Researcher: The target is an ATPase from a Bacteroidota bacterium, possibly a single domain of it: MGTIKQEHFIKAPAEDIYNALVNPFAIELWSGYPARMSEEEGSEFEIWEGDIAGRNLKFEKNRMIQQEWYFGEQEESSVVTIWLYKEKKGTRIKLEHTHVPDSEMEEMEKGWKRYYFDALKHYFEE

The starting design is this minibinder: MEVRSFRLYRDGRRYEIETVQRELPDGRRQLLEHTAYLDGREVARVRNLEELFDALGLTPTEAERRVAEEYARRVRQ

A model of the two together, with the target as the first chain:
């Protein structure tokens, strides 16, 4: 089991980025795939047609989102936390993803950058 | 029925889109109406994503076109 930590910067207000992470329609537009998502603690979600599925744990409006991501039969929950920090010309984003199976670490690290945050950046920055 | 809003960034403009939606019995979302605002002014009110892009004079991205086609398929449910 491993932990992924990344930092990204997107030239958009934190509230717009937060909205894009919790509104299922926005997720579909920036990801290009069906999604189910709600801003309710305990609710389950699916993104990329279910390739990523999990449960929402905690929300701090415009500041933080925390989710459990499902990796099948796992004794310890894999937890994703995304923090948003407002800066002068955009938003600094910190990612922490704990308890990632060792066999998934390399692909998950690349996927966060290539498919998640690069897509989100493209959505806001063209 | 729910009303949700999101932002669409295109060609240097920030649109606010309000979408009226409902959940189908199988859990999928059906979109009923979109209202677009630019600088607080309503600039479009349409019934589907294809009409939204047309009304705003925008060419949808590949991702956006895929989503629009999926929702058009759901309109008969």

Modeller: Every structure and outcome here comes from a structure prediction model, and no binding was measured.

Researcher: What does R29P do to the starting design?

Modeller: Predicted affinity falls sharply. The binder's R29, on strand 3, rests against the target's P24 and forms a salt bridge with its E28. With proline, the model finds no reliable way to dock the binder. Proline removes the charge and also lacks the backbone NH used in strand pairing, so the damage could be to the fold as well as the interface.

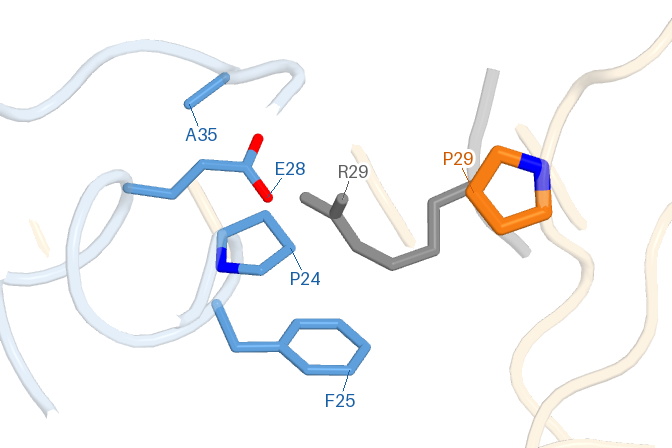
R29P near the target's P24, F25, E28 and A35, with the old side chain in gray, the new one in orange and target residues in blue. The close-ups each come from a single predicted structure, whose polar contacts are dashed; some don't hold up in repeat predictions, and the text doesn't count them.

Researcher: And R14S?

Modeller: It underperforms the starting design in silico. From strand 2, the binder's R14 pairs with the target's acidic E15 and D16. Serine is short and neutral, and the variant's placement becomes uncertain, which suggests that this patch favors a long, positive side chain.

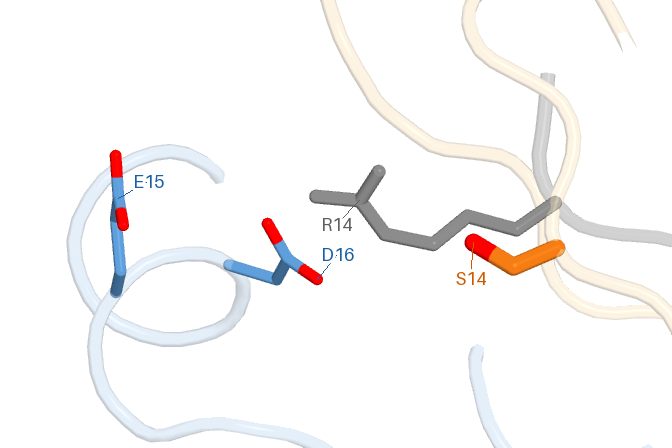
R14S with the target's E15 and D16.

Researcher: What about R7Q/R14Y/R66Y together?

Modeller: That variant is much less likely to bind, by the model, and has no dependable docked position. Besides removing R14, it replaces R7 on strand 1, which forms a salt bridge with the target's D16, and R66 on helix 2, which hydrogen bonds to the backbone of the target's G32. Losing positive charge opposite the acidic patch is a plausible cause, but the substitutions can't be weighed separately here.

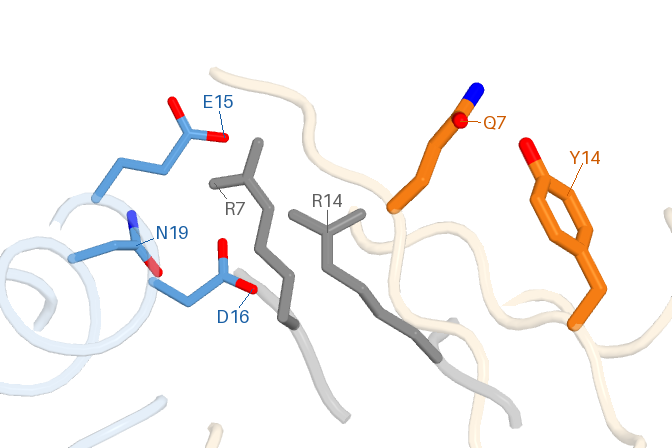
R7Q and R14Y near the target's E15, D16 and N19, with the variant laid onto the earlier design's pose.

Researcher: How does Y71N fare?

Modeller: The modelled interaction gets weaker. The binder's Y71, on helix 2, lies against the target's F25 and E28 and hydrogen bonds to E28. Asparagine can form hydrogen bonds too, but probably lacks the reach and the broad ring face needed here. The model can't place this variant with confidence.

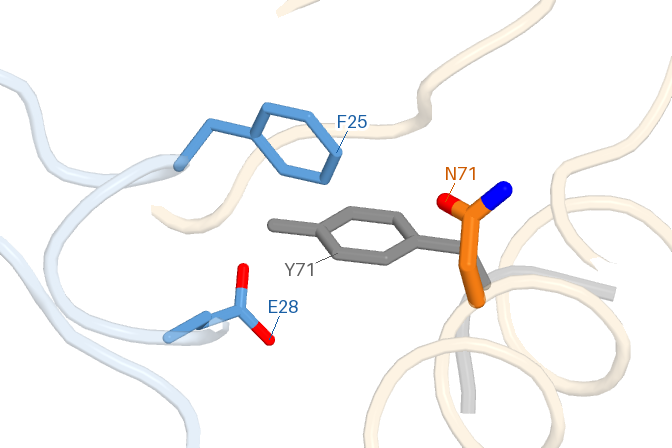
Y71N beside the target's F25 and E28.

Researcher: What happens with L31R?

Modeller: It is a far poorer predicted binder. L31, on the binder's strand 3, is among the side chains surrounding the target's F25. Arginine would bring a charge into that largely nonpolar cluster, which may be why no convincing complex emerges.

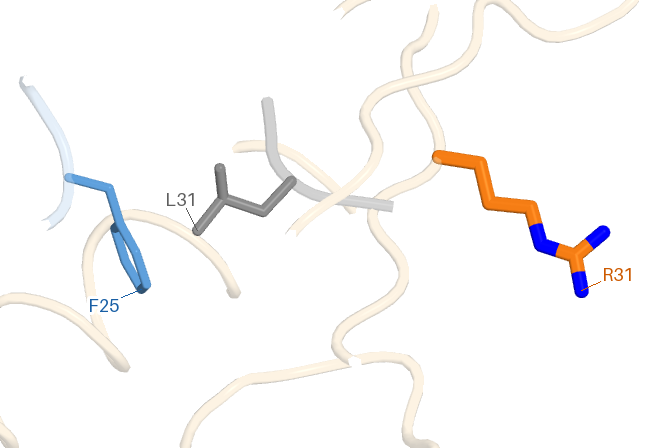
L31R by the target's F25, with the variant superimposed on the earlier design's pose.

Researcher: And the combination F6R/R14Y/R66N?

Modeller: Predicted affinity drops steeply, and the docking is unreliable. The binder's F6, on strand 1, covers the target's F25, A26 and L29, a hydrophobic surface ill suited to arginine. The native-length arginines at 14 and 66 disappear too, so the result can't be pinned on F6R. The starting design remains the incumbent.

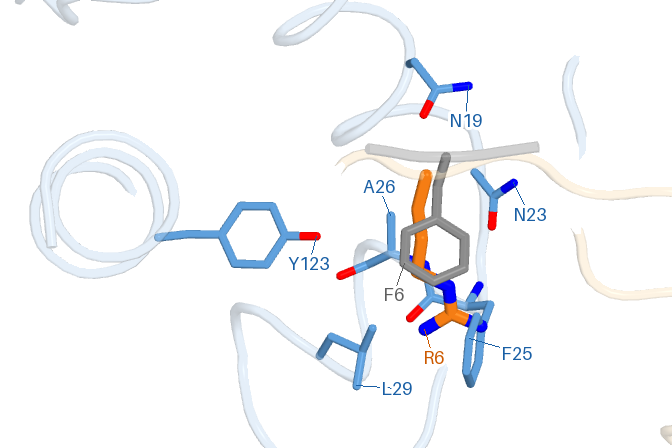
F6R overlaid on the earlier design's pose, among target residues including F25, A26 and L29.

Researcher: What does H34L give?

Modeller: It outperforms the incumbent in silico by a wide margin and takes its place. On strand 3, both histidine and leucine touch the target's F25, and the binder's T19 now meets that ring as well. I infer that a nonpolar side chain lets this cluster settle better than polar histidine does. The salt bridge from the binder's R29 to the target's E28 is lost, so that pairing alone is unlikely to explain the proline result.

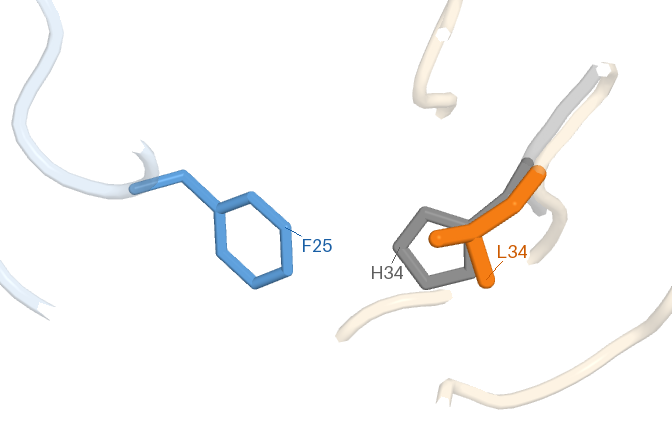
H34L next to the target's F25.

Researcher: With L34 carried forward, what about F6Y/A63I/Y71M?

Modeller: The modelled interaction gets much weaker. The binder's Y6 keeps the target's F25 and L29 but loses A26. M71 still touches F25 and E28 but gives up the hydrogen bond to E28. Position 63, on helix 2, only grazes L29 and G32 with either side chain. Elsewhere, the binder's E64 leaves L29, while its R74 gains a salt bridge to E28. A disturbed fit along this target helix seems likely, though no substitution is isolated.

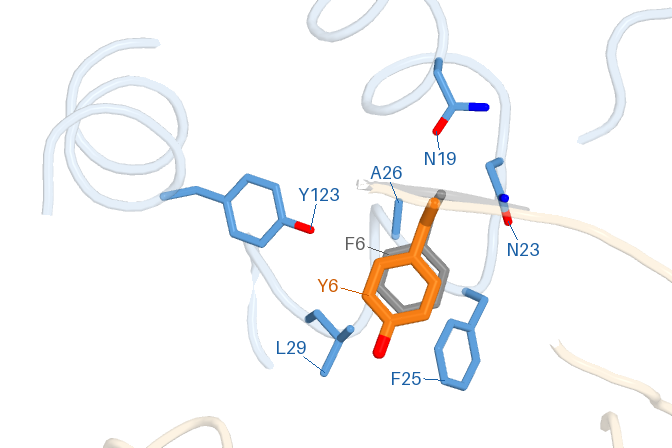
F6Y with nearby target residues, including F25, A26 and L29.

Researcher: How about R74Y?

Modeller: By the model, it is less likely to bind. The binder's R74, late in helix 2, only brushes the target's E28, and tyrosine makes no consistent contact. A looser attraction between opposite charges may be lost, but the direct contacts explain little.

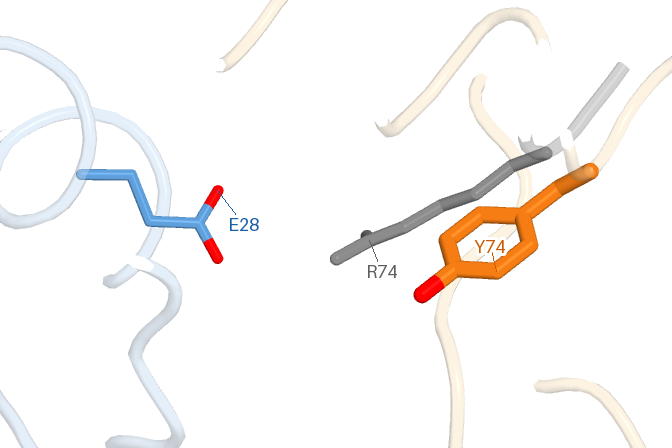
R74Y and the target's E28.

Researcher: What is the effect of L49Y?

Modeller: Predicted affinity is about level, so the incumbent stays. From helix 1, tyrosine keeps leucine's contact with the target's F25, reaches L29 and hydrogen bonds to E28. The binder also gains contacts with the target's P34, E49 and E126. However, its S5 loses a backbone hydrogen bond to N19, its V67 leaves L29 and its Y71 leaves F25. The larger ring appears to trade existing contacts for new ones.

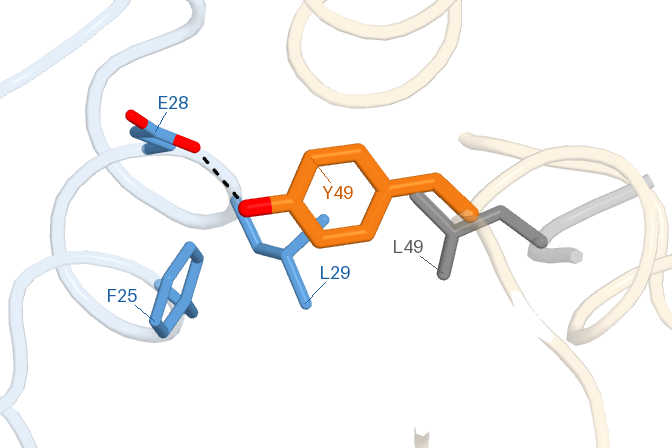
L49Y with the target's F25, E28 and L29.

Researcher: And R66Y by itself?

Modeller: It underperforms badly in silico, with no trustworthy placement. The incumbent's R66 lies against the target's loop residue G32 and hydrogen bonds to its backbone. A rigid tyrosine probably can't reproduce the way flexible arginine reaches that backbone. This substitution could account for much of the R7Q/R14Y/R66Y result, although that was on the earlier design.

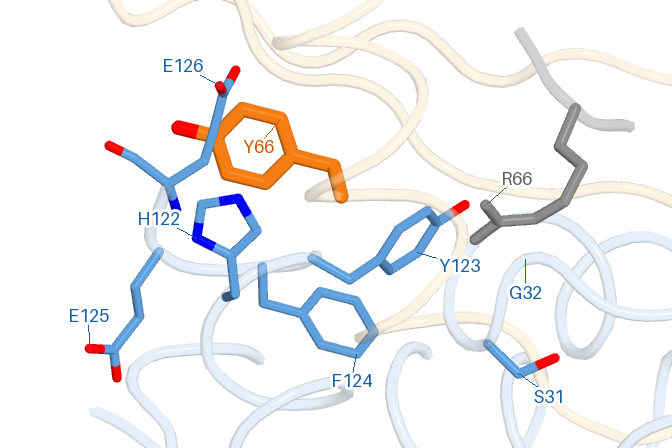
R66Y laid onto the earlier design's pose, near target residues including S31, G32 and Y123.

Researcher: What does L8V do?

Modeller: It makes a poorer predicted binder. L8, on the binder's strand 1, sits against the target's Y123, whereas valine scarcely reaches it. Valine generally suits strands, so the shorter side chain is the likelier explanation.

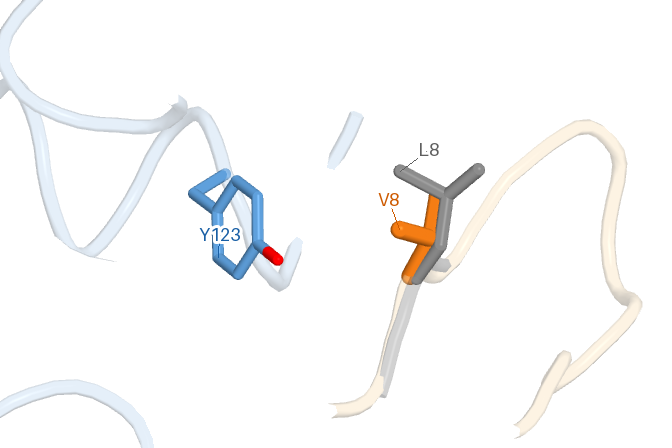
L8V beside the target's Y123.

Researcher: How does V3T/L58I/R65E compare?

Modeller: Predicted affinity rises, and this variant becomes the incumbent. The positions lie on strand 1, in a loop and on helix 2, respectively, and none has a lasting target contact before or after. The binder's R66 even loses its packing against the target's G32, though it keeps the hydrogen bond. The contacts don't explain the gain, and no single substitution can be credited.

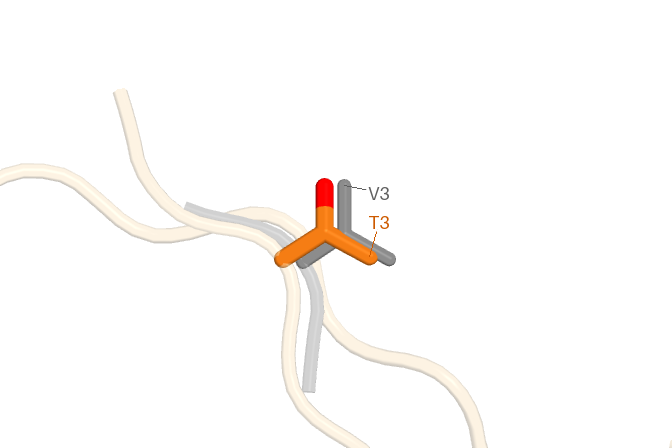
V3T, with no target residue close enough to be drawn.

Researcher: On that background, what about Y9R?

Modeller: The modelled interaction weakens. The binder's Y9, on strand 1, hydrogen bonds to the target's D16 and lies against D16 and F124. Arginine gives these up and bonds to the backbone of the target's K11. The binder's D11 also gains a backbone hydrogen bond to the target's E126, but their negative charges come close. Even beside an acid, tyrosine's ring and hydroxyl seem to fit better than a positive charge.

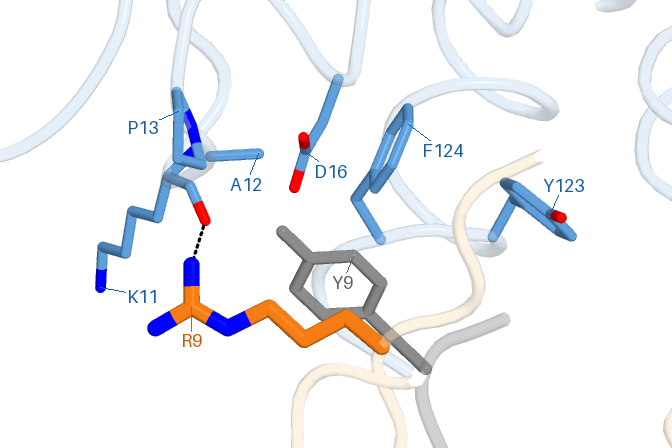
Y9R among target residues including K11, D16 and F124.

Researcher: And R76L?

Modeller: It performs about the same in silico and isn't kept. At the end of the binder's helix 2, neither side chain engages the target consistently, which fits the lack of effect.

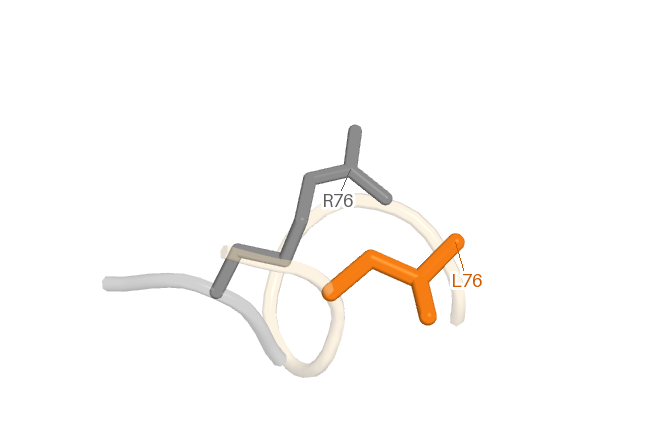
R76L, with no target residue near enough to show.

Researcher: What comes of F6N/L8G/R66N?

Modeller: The model rates it far less likely to bind and can't settle on a complex. The binder loses the F6 ring over the target's F25, A26 and L29, the L8 side chain against Y123, and the arginine reaching G32 and Y33. Glycine may also loosen strand 1. Any of these could contribute.

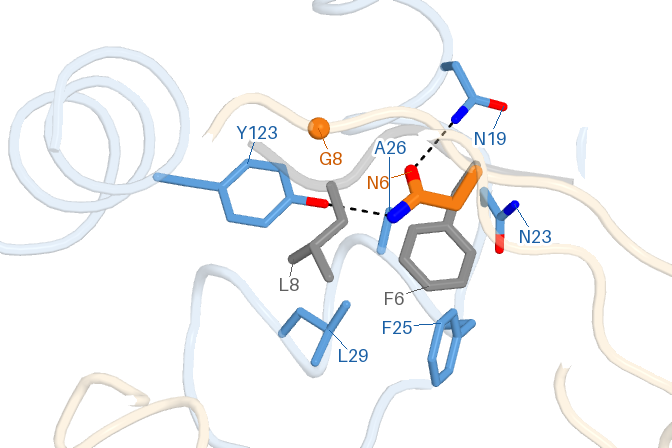
F6N and L8G with target residues including F25, A26, L29 and Y123.

Researcher: What about L34F?

Modeller: Predicted affinity falls. Unlike leucine, the binder's F34 holds no steady contact with the target's F25. The binder's T19 also leaves F25, its F6 leaves A26 and its V67 leaves G32, while its R7 gains a hydrogen bond to the backbone of E15. Since leucine outperforms both histidine and phenylalanine in silico, I infer that this position prefers a nonpolar side chain without a rigid ring.

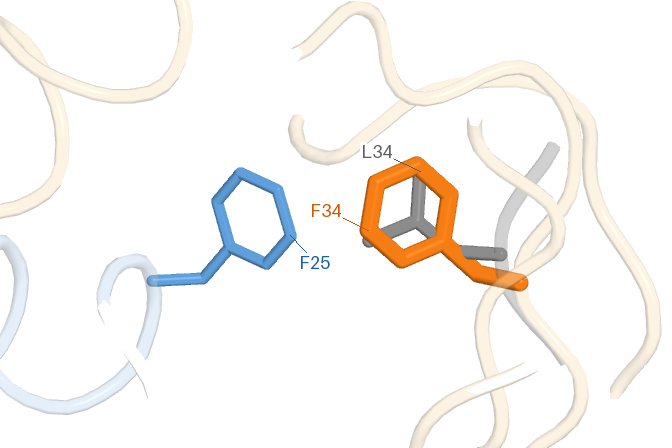
L34F by the target's F25.

Researcher: And F6K/E64S/R66Y?

Modeller: It is a much poorer predicted binder, with no reliable docking. Lysine puts a charge opposite the target's hydrophobic patch, and serine shortens the binder's E64, which reaches from helix 2 to the target's L29. Because R66Y alone caused a large predicted loss earlier, this says little about the other substitutions.

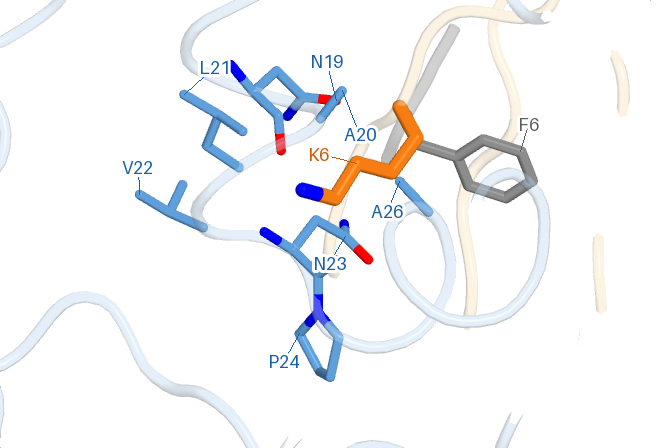
F6K superimposed on the earlier design's pose, near target residues including N19, N23, P24 and A26.

Researcher: What does R4S do?

Modeller: The modelled interaction gets stronger, and the variant becomes the incumbent. On the binder's strand 1, R4 only skims the target's N23, P24 and M37, whereas serine hydrogen bonds to N23. The binder's F6 now touches N23 too, and its R7 bonds to the backbone of E15. A small polar residue may let the strand seat better. The gain comes even though the binder's L34 and L49 lose contact with F25 and its D11 approaches the like-charged E126.

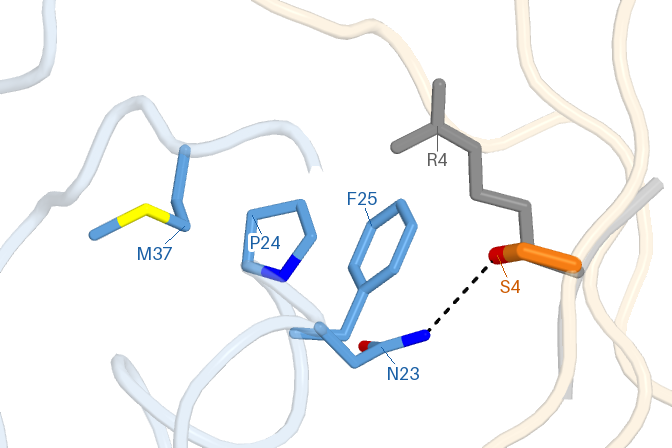
R4S with the target's N23, P24, F25 and M37.

Researcher: Which design is best overall?

Modeller: The one carrying V3T/R4S/H34L/L58I/R65E. It is a far better predicted binder than the start, and its interface is modelled with confidence.

Its sequence is: METSSFRLYRDGRRYEIETVQRELPDGRRQLLELTAYLDGREVARVRNLEELFDALGITPTEAEERVAEEYARRVRQ

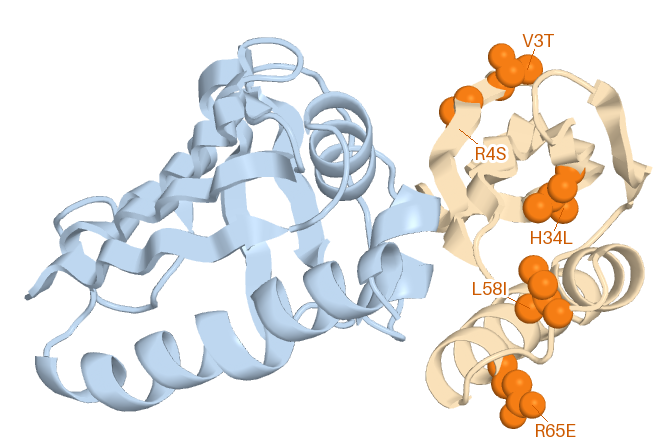
The whole final complex, with the target in pale blue, the binder in pale orange and side chains that differ from the start as orange spheres.

Researcher: So what does this target want from a binder?

Modeller: The predictions favor a largely nonpolar surround for the target's F25 and L29, supplied by the binder's F6, L31, V67 and Y71, with help from T19, Q21, R29 and E64. Y71 also hydrogen bonds to the target's E28, and R29 pairs with it again in the final design. Leucine is the preferred residue tried at binder position 34, although it no longer touches F25 directly.

Along the binder's strand 1, they favor a small hydrogen-bonding residue at 4 for the target's N23, backbone bonds from S5 to N19 and N23, leucine at 8 against Y123, and tyrosine at 9 against D16 and F124. The binder's R7 and R14 supply positive charge for D16, and its R66 reaches the backbone of G32.

On the binder, the predictions argue against proline at 29, arginine at 9 or 31, rings at 34, tyrosine at 66 or 74, and shorter side chains at 8, 14 or 71. Keeping F6 looks prudent, though it was only ever replaced alongside other residues.